# Minibinder edits against a Lichtheimia ramosa F-box protein

The target is an F-box domain-containing protein from Lichtheimia ramosa.

Target sequence: MTWVALEELLETLESASAKGHHDQVLVDSTAACIQLTQLYVRFLDLRAKTLAIRGQFDRALDDTATMQQLAPTSALSYLREGYIHDMRGLRREAIRVYDQGLNQVSTEDPAYQLVVKAKSSSEEALNYRLDFMSRLPPDILSNIVPRFVGDAAISSAKVYPYLDVSRTWHRVIPTMTSLHFYFGSTTDFGSRT

Starting binder: NAEPILKILRFLIKGFRELFDAIDDDDDDEDSEEKITRAIETQESHLDKMKKQFIKVMRDARR

The two are predicted to dock like this:
Amino acid sequence: MTWVALEELLETLESASAKGHHDQVLVDSTAACIQLTQLYVRFLDLRAKTLAIRGQFDRALDDTATMQQLAPTSALSYLREGYIHDMRGLRREAIRVYDQGLNQVSTEDPAYQLVVKAKSSSEEALNYRLDFMSRLPPDILSNIVPRFVGDAAISSAKVYPYLDVSRTWHRVIPTMTSLHFYFGSTTDFGSRT
Amino acid sequence: NAEPILKILRFLIKGFRELFDAIDDDDDDEDSEEKITRAIETQESHLDKMKKQFIKVMRDARR
Repeated sequence: MTWVALEELLETLESASAKGHHDQVLVDSTAACIQLTQLYVRFLDLRAKTLAIRGQFDRALDDTATMQQLAPTSALSYLREGYIHDMRGLRREAIRVYDQGLNQVSTEDPAYQLVVKAKSSSEEALNYRLDFMSRLPPDILSNIVPRFVGDAAISSAKVYPYLDVSRTWHRVIPTMTSLHFYFGSTTDFGSRT
Repeated sequence: NAEPILKILRFLIKGFRELFDAIDDDDDDEDSEEKITRAIETQESHLDKMKKQFIKVMRDARR
């Protein structure tokens, strides 16, 4: 269905080009490429998530950097990069990236509040770790700190059930269906034959 | 001149078609995350090839 809509769009633009409608082709092809950028950013988000779960953090962060370059006002890249830092226990880096997102994302964007919540969660995690360690006697700390760090490294697998892949896929699918609706005219492409 | 942007659109649509075909190629309903992971890894080169075109499109659109 979704690539059928893209193939139909391309056939329409090829036909218009053959008919000499070059201004129409320029406008509509540019708009289509821009709309396809949003789909591409979502695939980069999926790849970054997968790479991070597999421990390939540098490659995941390369993808979030590309997402920020292509869509600097979208919350997706800041949430993904912050999440990657949170997975590694790098709470200060996650907070820095979430702050970057709060500076770039419109306060009227519903995703703005997701960045606020993510920042608060990382701040709570940072404060909890520091409070726990400050309440222990020094001799206990010297015995616990090596184990605590080792245990913190062990189980991204237990986070995996909470990262619902079908929910992520639902966000990609609606983007695909919305890409077929404009040729620079008022006619809804999907409303008839 | 519309031919350069139309060529970019052809390339991008082909890249997405190949990506979606890789996702849909599994006969059985496996874990959706494992299926998506395999498709992304299989199509890594296509995603990277599309990157330069998207950066060009967005840069030109913002200027």

All structures and binding effects here are computed predictions, not measurements.

## 1. F20->E

Binder F20, in helix 1, rests against target W3, L39 and F43. One would expect the F20->E mutant to bind much more weakly than the parent sequence. Glutamate keeps W3, adding a hydrogen bond, and pairs with target R42, but loses L39 and F43. The polar links apparently cannot replace a ring on this hydrophobic patch.

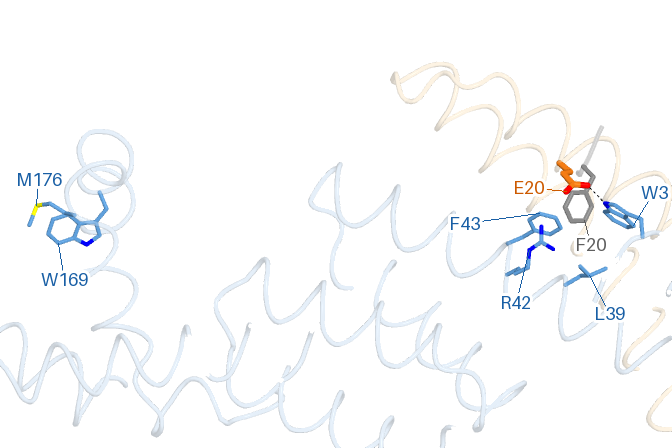
F20->E near target W3, L39, R42 and F43, with the old side chain gray, the new one orange and target residues blue. In every panel, a dashed line is a polar contact in that particular model; the description keeps to bonds found in a majority of the models.

## 2. I8->W

Binder I8, in helix 1, only grazes target C33. I8->W is predicted to weaken the interaction. Tryptophan also just brushes C33, while binder I5, L12 and M58 lose contacts. The extra bulk may disturb neighboring packing without adding any of its own.

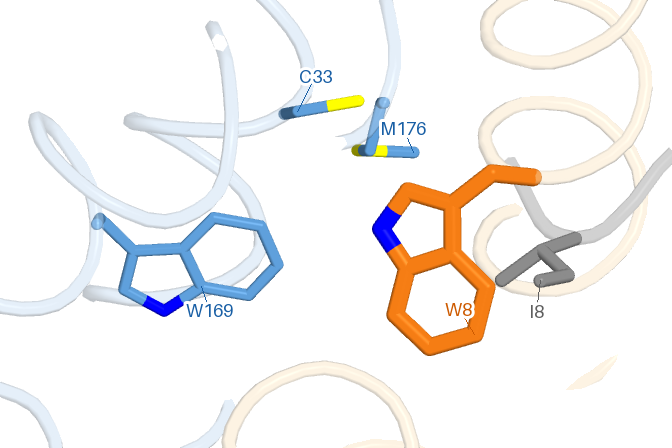
I8->W near target C33, W169 and M176, with the parent laid onto the mutant's pose.

## 3. I13->P and V57->A

Binder I13, in helix 1, meets target L6 and L10; V57, in helix 2, meets target C33. Predicted binding is far down on the parent sequence. The mutant cannot be placed reliably, so its contacts are unknown. Proline probably disrupts helix 1, though the smaller alanine may share the blame.

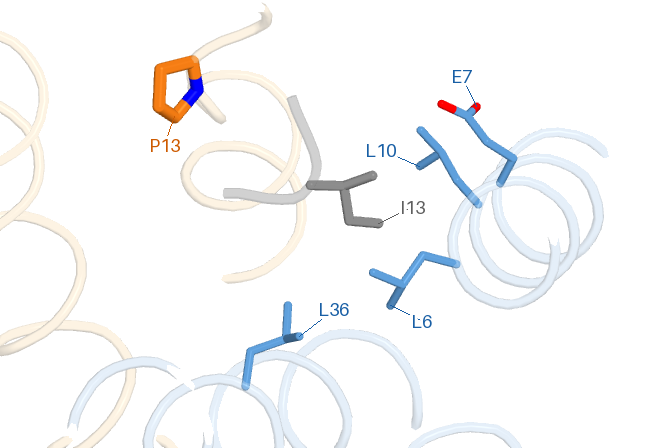
I13->P near target L6, E7, L10 and L36, with the mutant laid onto the parent's pose.

## 4. M50->V

Binder M50, in helix 2, lies against target Y40. The modelled mutant complex is much weaker than the parent's. Valine has no lasting target contact, and binder L47 loses its backbone hydrogen bond to Y40. A short, β-branched side chain likely lacks the reach needed here.

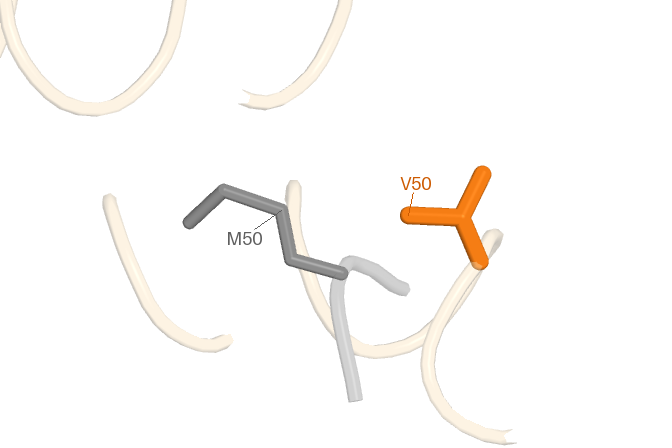
M50->V, with the parent laid onto the mutant's pose and no target residue close enough to draw.

## 5. F16->I and I40->V

Binder F16, in helix 1, sits among target L36, L39, Y40 and F43; I40, in helix 2, touches target R47. One would expect this mutant to bind about as tightly as the parent sequence, which stays in place. I16 retains only Y40, and V40 retains R47. Smaller hydrophobic residues seem tolerable together, though the contacts do not explain why the lost packing costs so little.

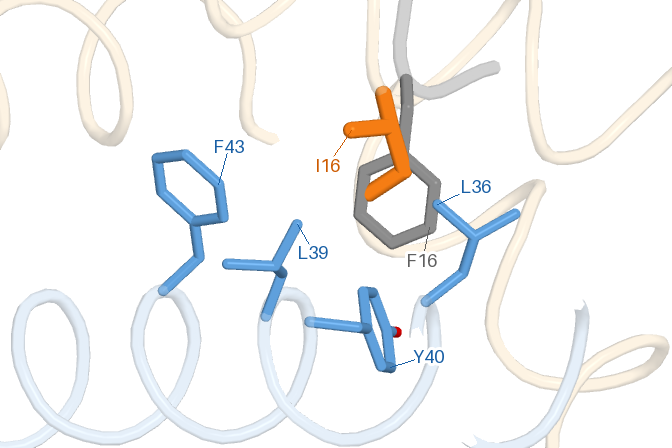
F16->I near target L36, L39, Y40 and F43.

## 6. D24->N

Binder D24 lies in a loop with no persistent target contact. D24->N leaves the predicted interaction essentially alone and is not kept. Asparagine does not engage the target either, so this charge probably matters little.

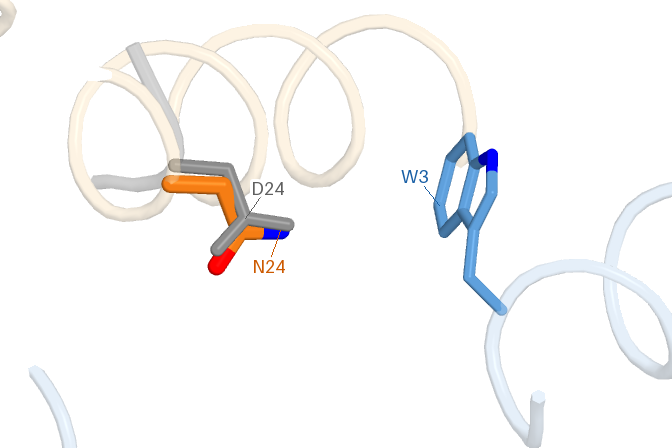
D24->N near target W3.

## 7. E34->R and M50->L

In binder helix 2, E34 has no stable target partner, while M50 touches target Y40. Computed binding is down against the parent sequence. R34 finds no partner, and L50 only skims Y40. As with valine, poorer contact at position 50 is a plausible cause, but the charge reversal may contribute.

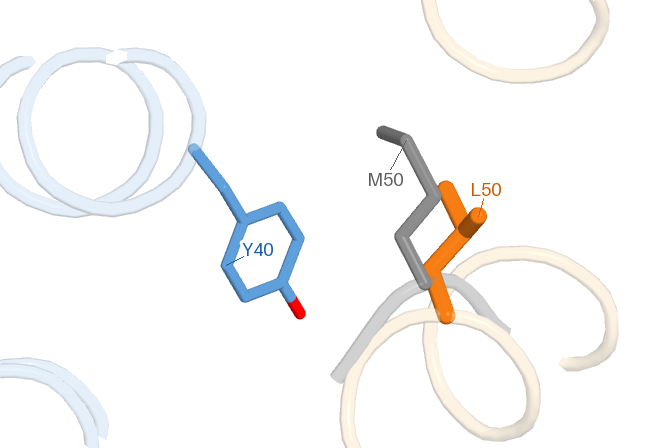
M50->L near target Y40.

## 8. E44->S

Binder E44, in helix 2, forms a salt bridge with target R59. The mutant is predicted to bind more tightly and becomes the parent sequence. Serine trades the bridge for hydrogen bonding to target R47, including through its backbone. A small polar residue may fit beside this arginine better than a long acid.

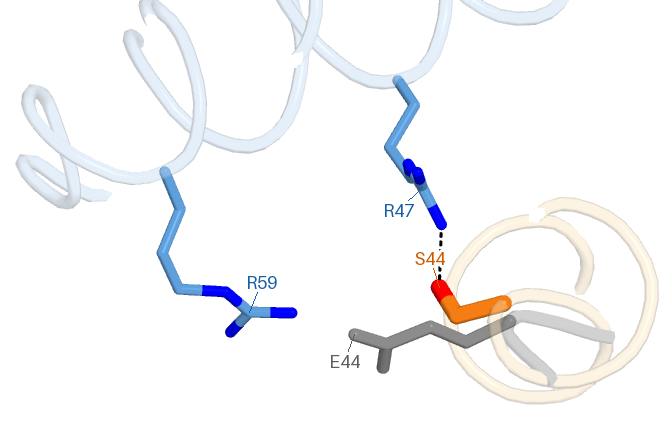
E44->S near target R47 and R59.

## 9. L19->V and E41->L

Binder L19, in helix 1, touches target F43; E41, in helix 2, pairs with target R54. One would expect tighter binding than the parent sequence gives, and both edits are carried forward. V19 keeps F43, while L41 gives up the salt bridge to lie against target R47 and T50. That new packing is a plausible source of the gain, but this mutant cannot separate the edits.

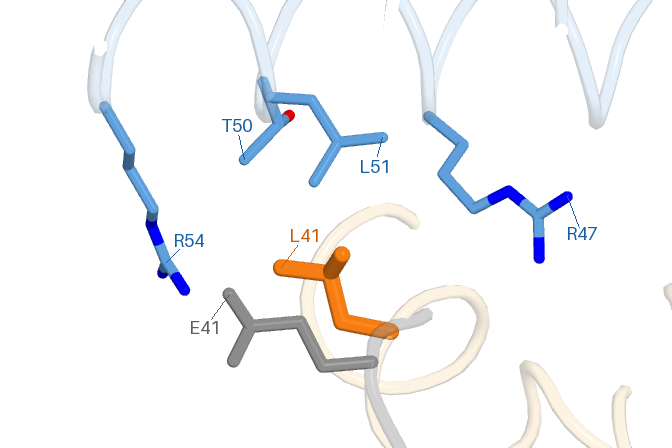
E41->L near target R47, T50, L51 and R54.

## 10. L47->K

Binder L47, in helix 2, nestles against target Y40 and F43, with a backbone hydrogen bond to Y40. L47->K greatly weakens the predicted interaction. Lysine hardly reaches Y40, and binder S44 loses a hydrogen bond to target R47. A positive charge is probably unwelcome on this aromatic surface beside an arginine.

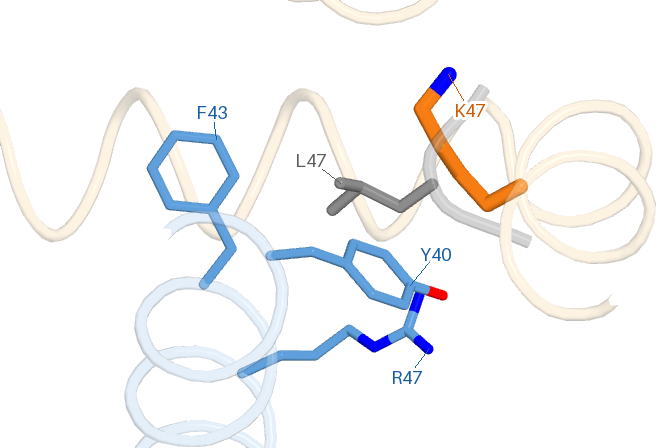
L47->K near target Y40, F43 and R47.

## 11. T37->R and V57->W

In binder helix 2, T37 touches target T50 and V57 touches target C33. Modelled binding is down against the parent sequence. R37 keeps T50 and W57 adds target I34, but binder A2, I5 and I55 lose contacts. The larger side chains may shift the binder, and either could be responsible.

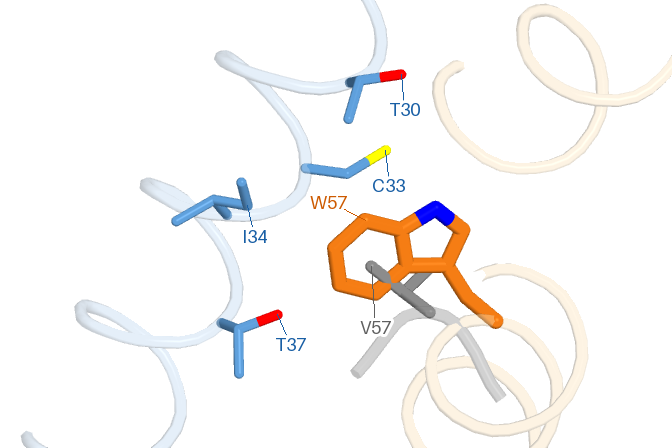
V57->W near target T30, C33, I34 and T37.

## 12. R17->I

Binder R17, in helix 1, leans on target W3 and forms a salt bridge with target E7. The predicted complex is about as tight as the parent's, and the edit is not kept. Isoleucine touches both residues without a charge, suggesting that the bridge is dispensable or that packing offsets its loss.

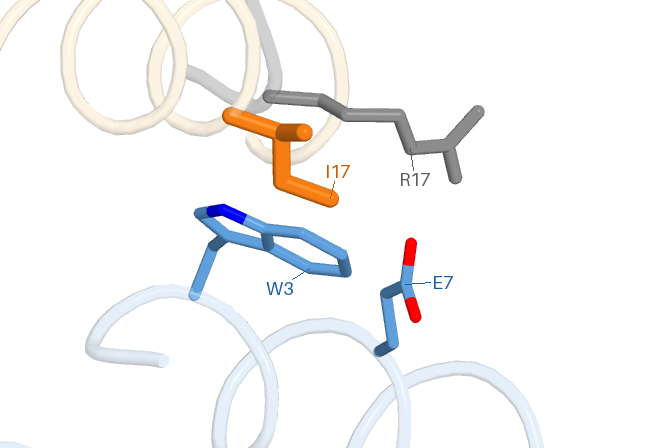
R17->I near target W3 and E7.

## 13. L41->M

Binder L41 rests against target R47 and T50. One would expect the L41->M mutant to bind more tightly, and it becomes the parent sequence. Methionine keeps these contacts and extends to target L51. Its longer, flexible side chain likely covers the nonpolar surface more fully.

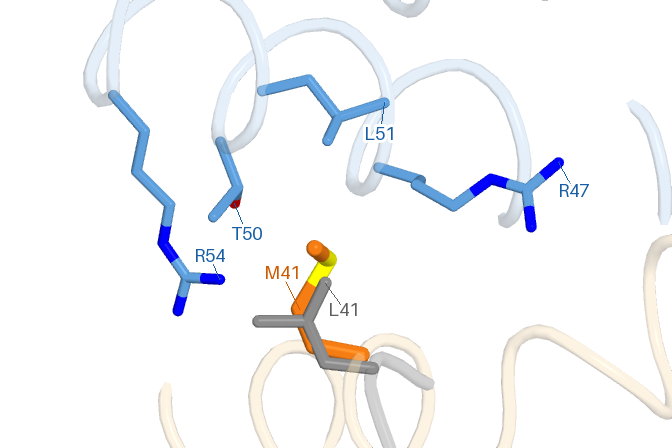
L41->M near target R47, T50, L51 and R54.

## 14. F16->N

In the current parent sequence, F16 contacts target W3, L36, L39, Y40 and F43. F16->N sharply weakens the predicted interaction. Asparagine makes only glancing contact with F43. Since isoleucine was tolerated alongside I40->V, the problem is probably a small polar group in a hydrophobic pocket, more than the missing ring.

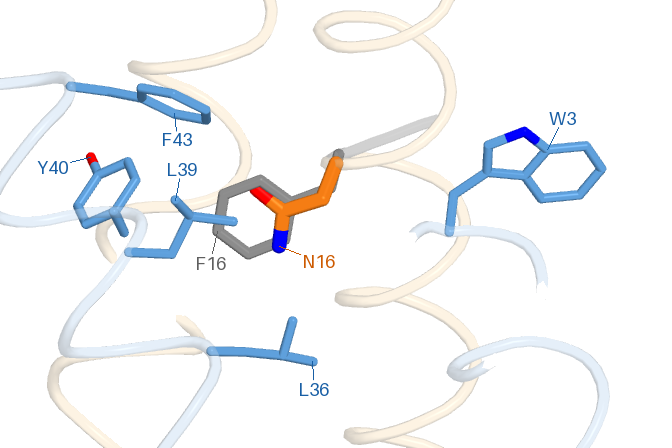
F16->N near target W3, L36, L39, Y40 and F43.

## 15. M41->E

Binder M41 covers target R47, T50 and L51, and this edit restores the starting residue. Predicted binding is down on the parent sequence. Glutamate regains the salt bridge to target R54 but gives up that packing. With V19 unchanged, this isolates position 41 and suggests that nonpolar contact is worth more here than the charge pair.

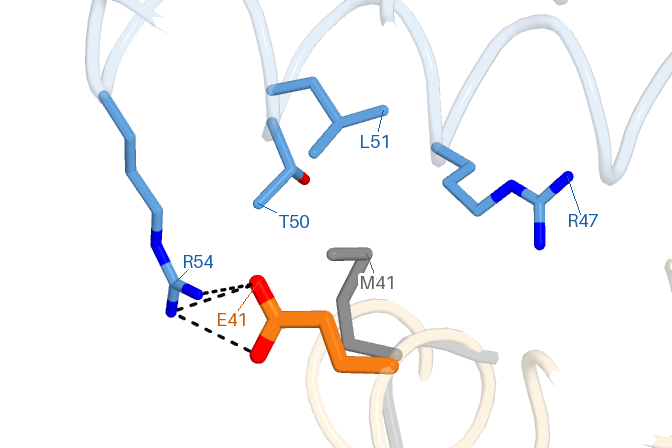
M41->E near target R47, T50, L51 and R54.

## 16. M58->R

Binder M58, late in helix 2, contacts target I34, T37 and L70. The modelled mutant binds about as tightly as the parent sequence and is not kept. Arginine leaves I34 and T37, keeps L70, reaches target P72 and hydrogen bonds to the backbone of target Q69. The gains and losses seem to cancel.

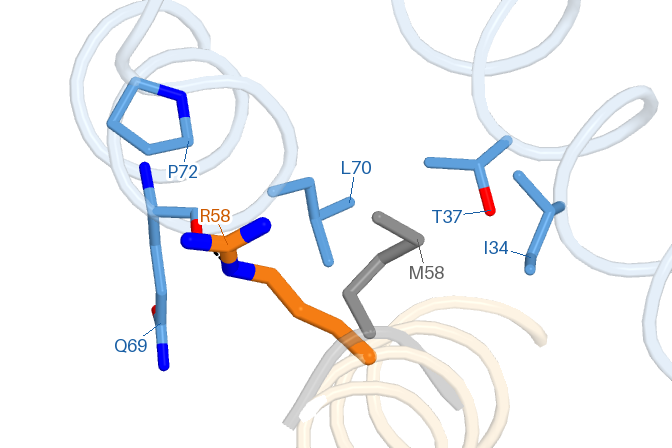
M58->R near target I34, T37, Q69, L70 and P72.

## Final design

The best design is mutant 13, carrying L19->V, E41->M and E44->S. It is predicted to bind far better than the starting binder, with a confidently modelled interface.

Final binder: NAEPILKILRFLIKGFREVFDAIDDDDDDEDSEEKITRAIMTQSSHLDKMKKQFIKVMRDARR

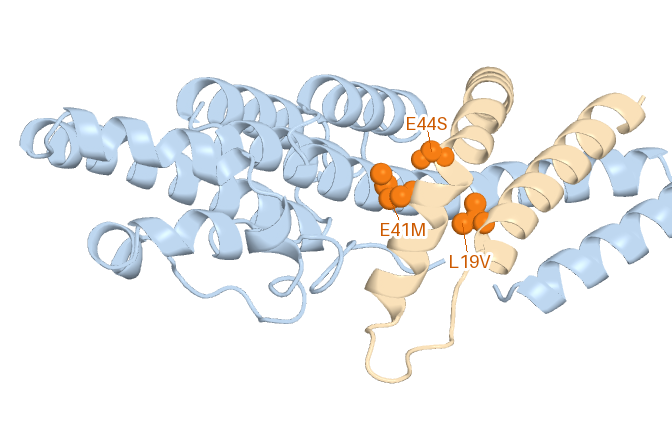
The final complex, with the target pale blue, the binder pale orange and side chains that differ from the start as orange spheres.

## What the target wants

The predictions favor a hydrophobic core over target W3, L36, L39, Y40 and F43. On the binder, that means phenylalanine at 20, a sizeable nonpolar residue at 16, leucine at 47 and methionine at 50. Binder I5, L9 and F54 extend the packing, though none is edited here.

Around target R47, T50 and L51, the predictions favor methionine at binder position 41 and serine at 44 over salt-bridging glutamates. Binder positions 17, 24 and 58 each tolerate the replacement tried.

They disfavor charged or polar residues in the core, a shorter side chain at 50 and tryptophan at 8. Proline within helix 1 and extra bulk at 37 or 57 also look risky, although those edits appear only in pairs.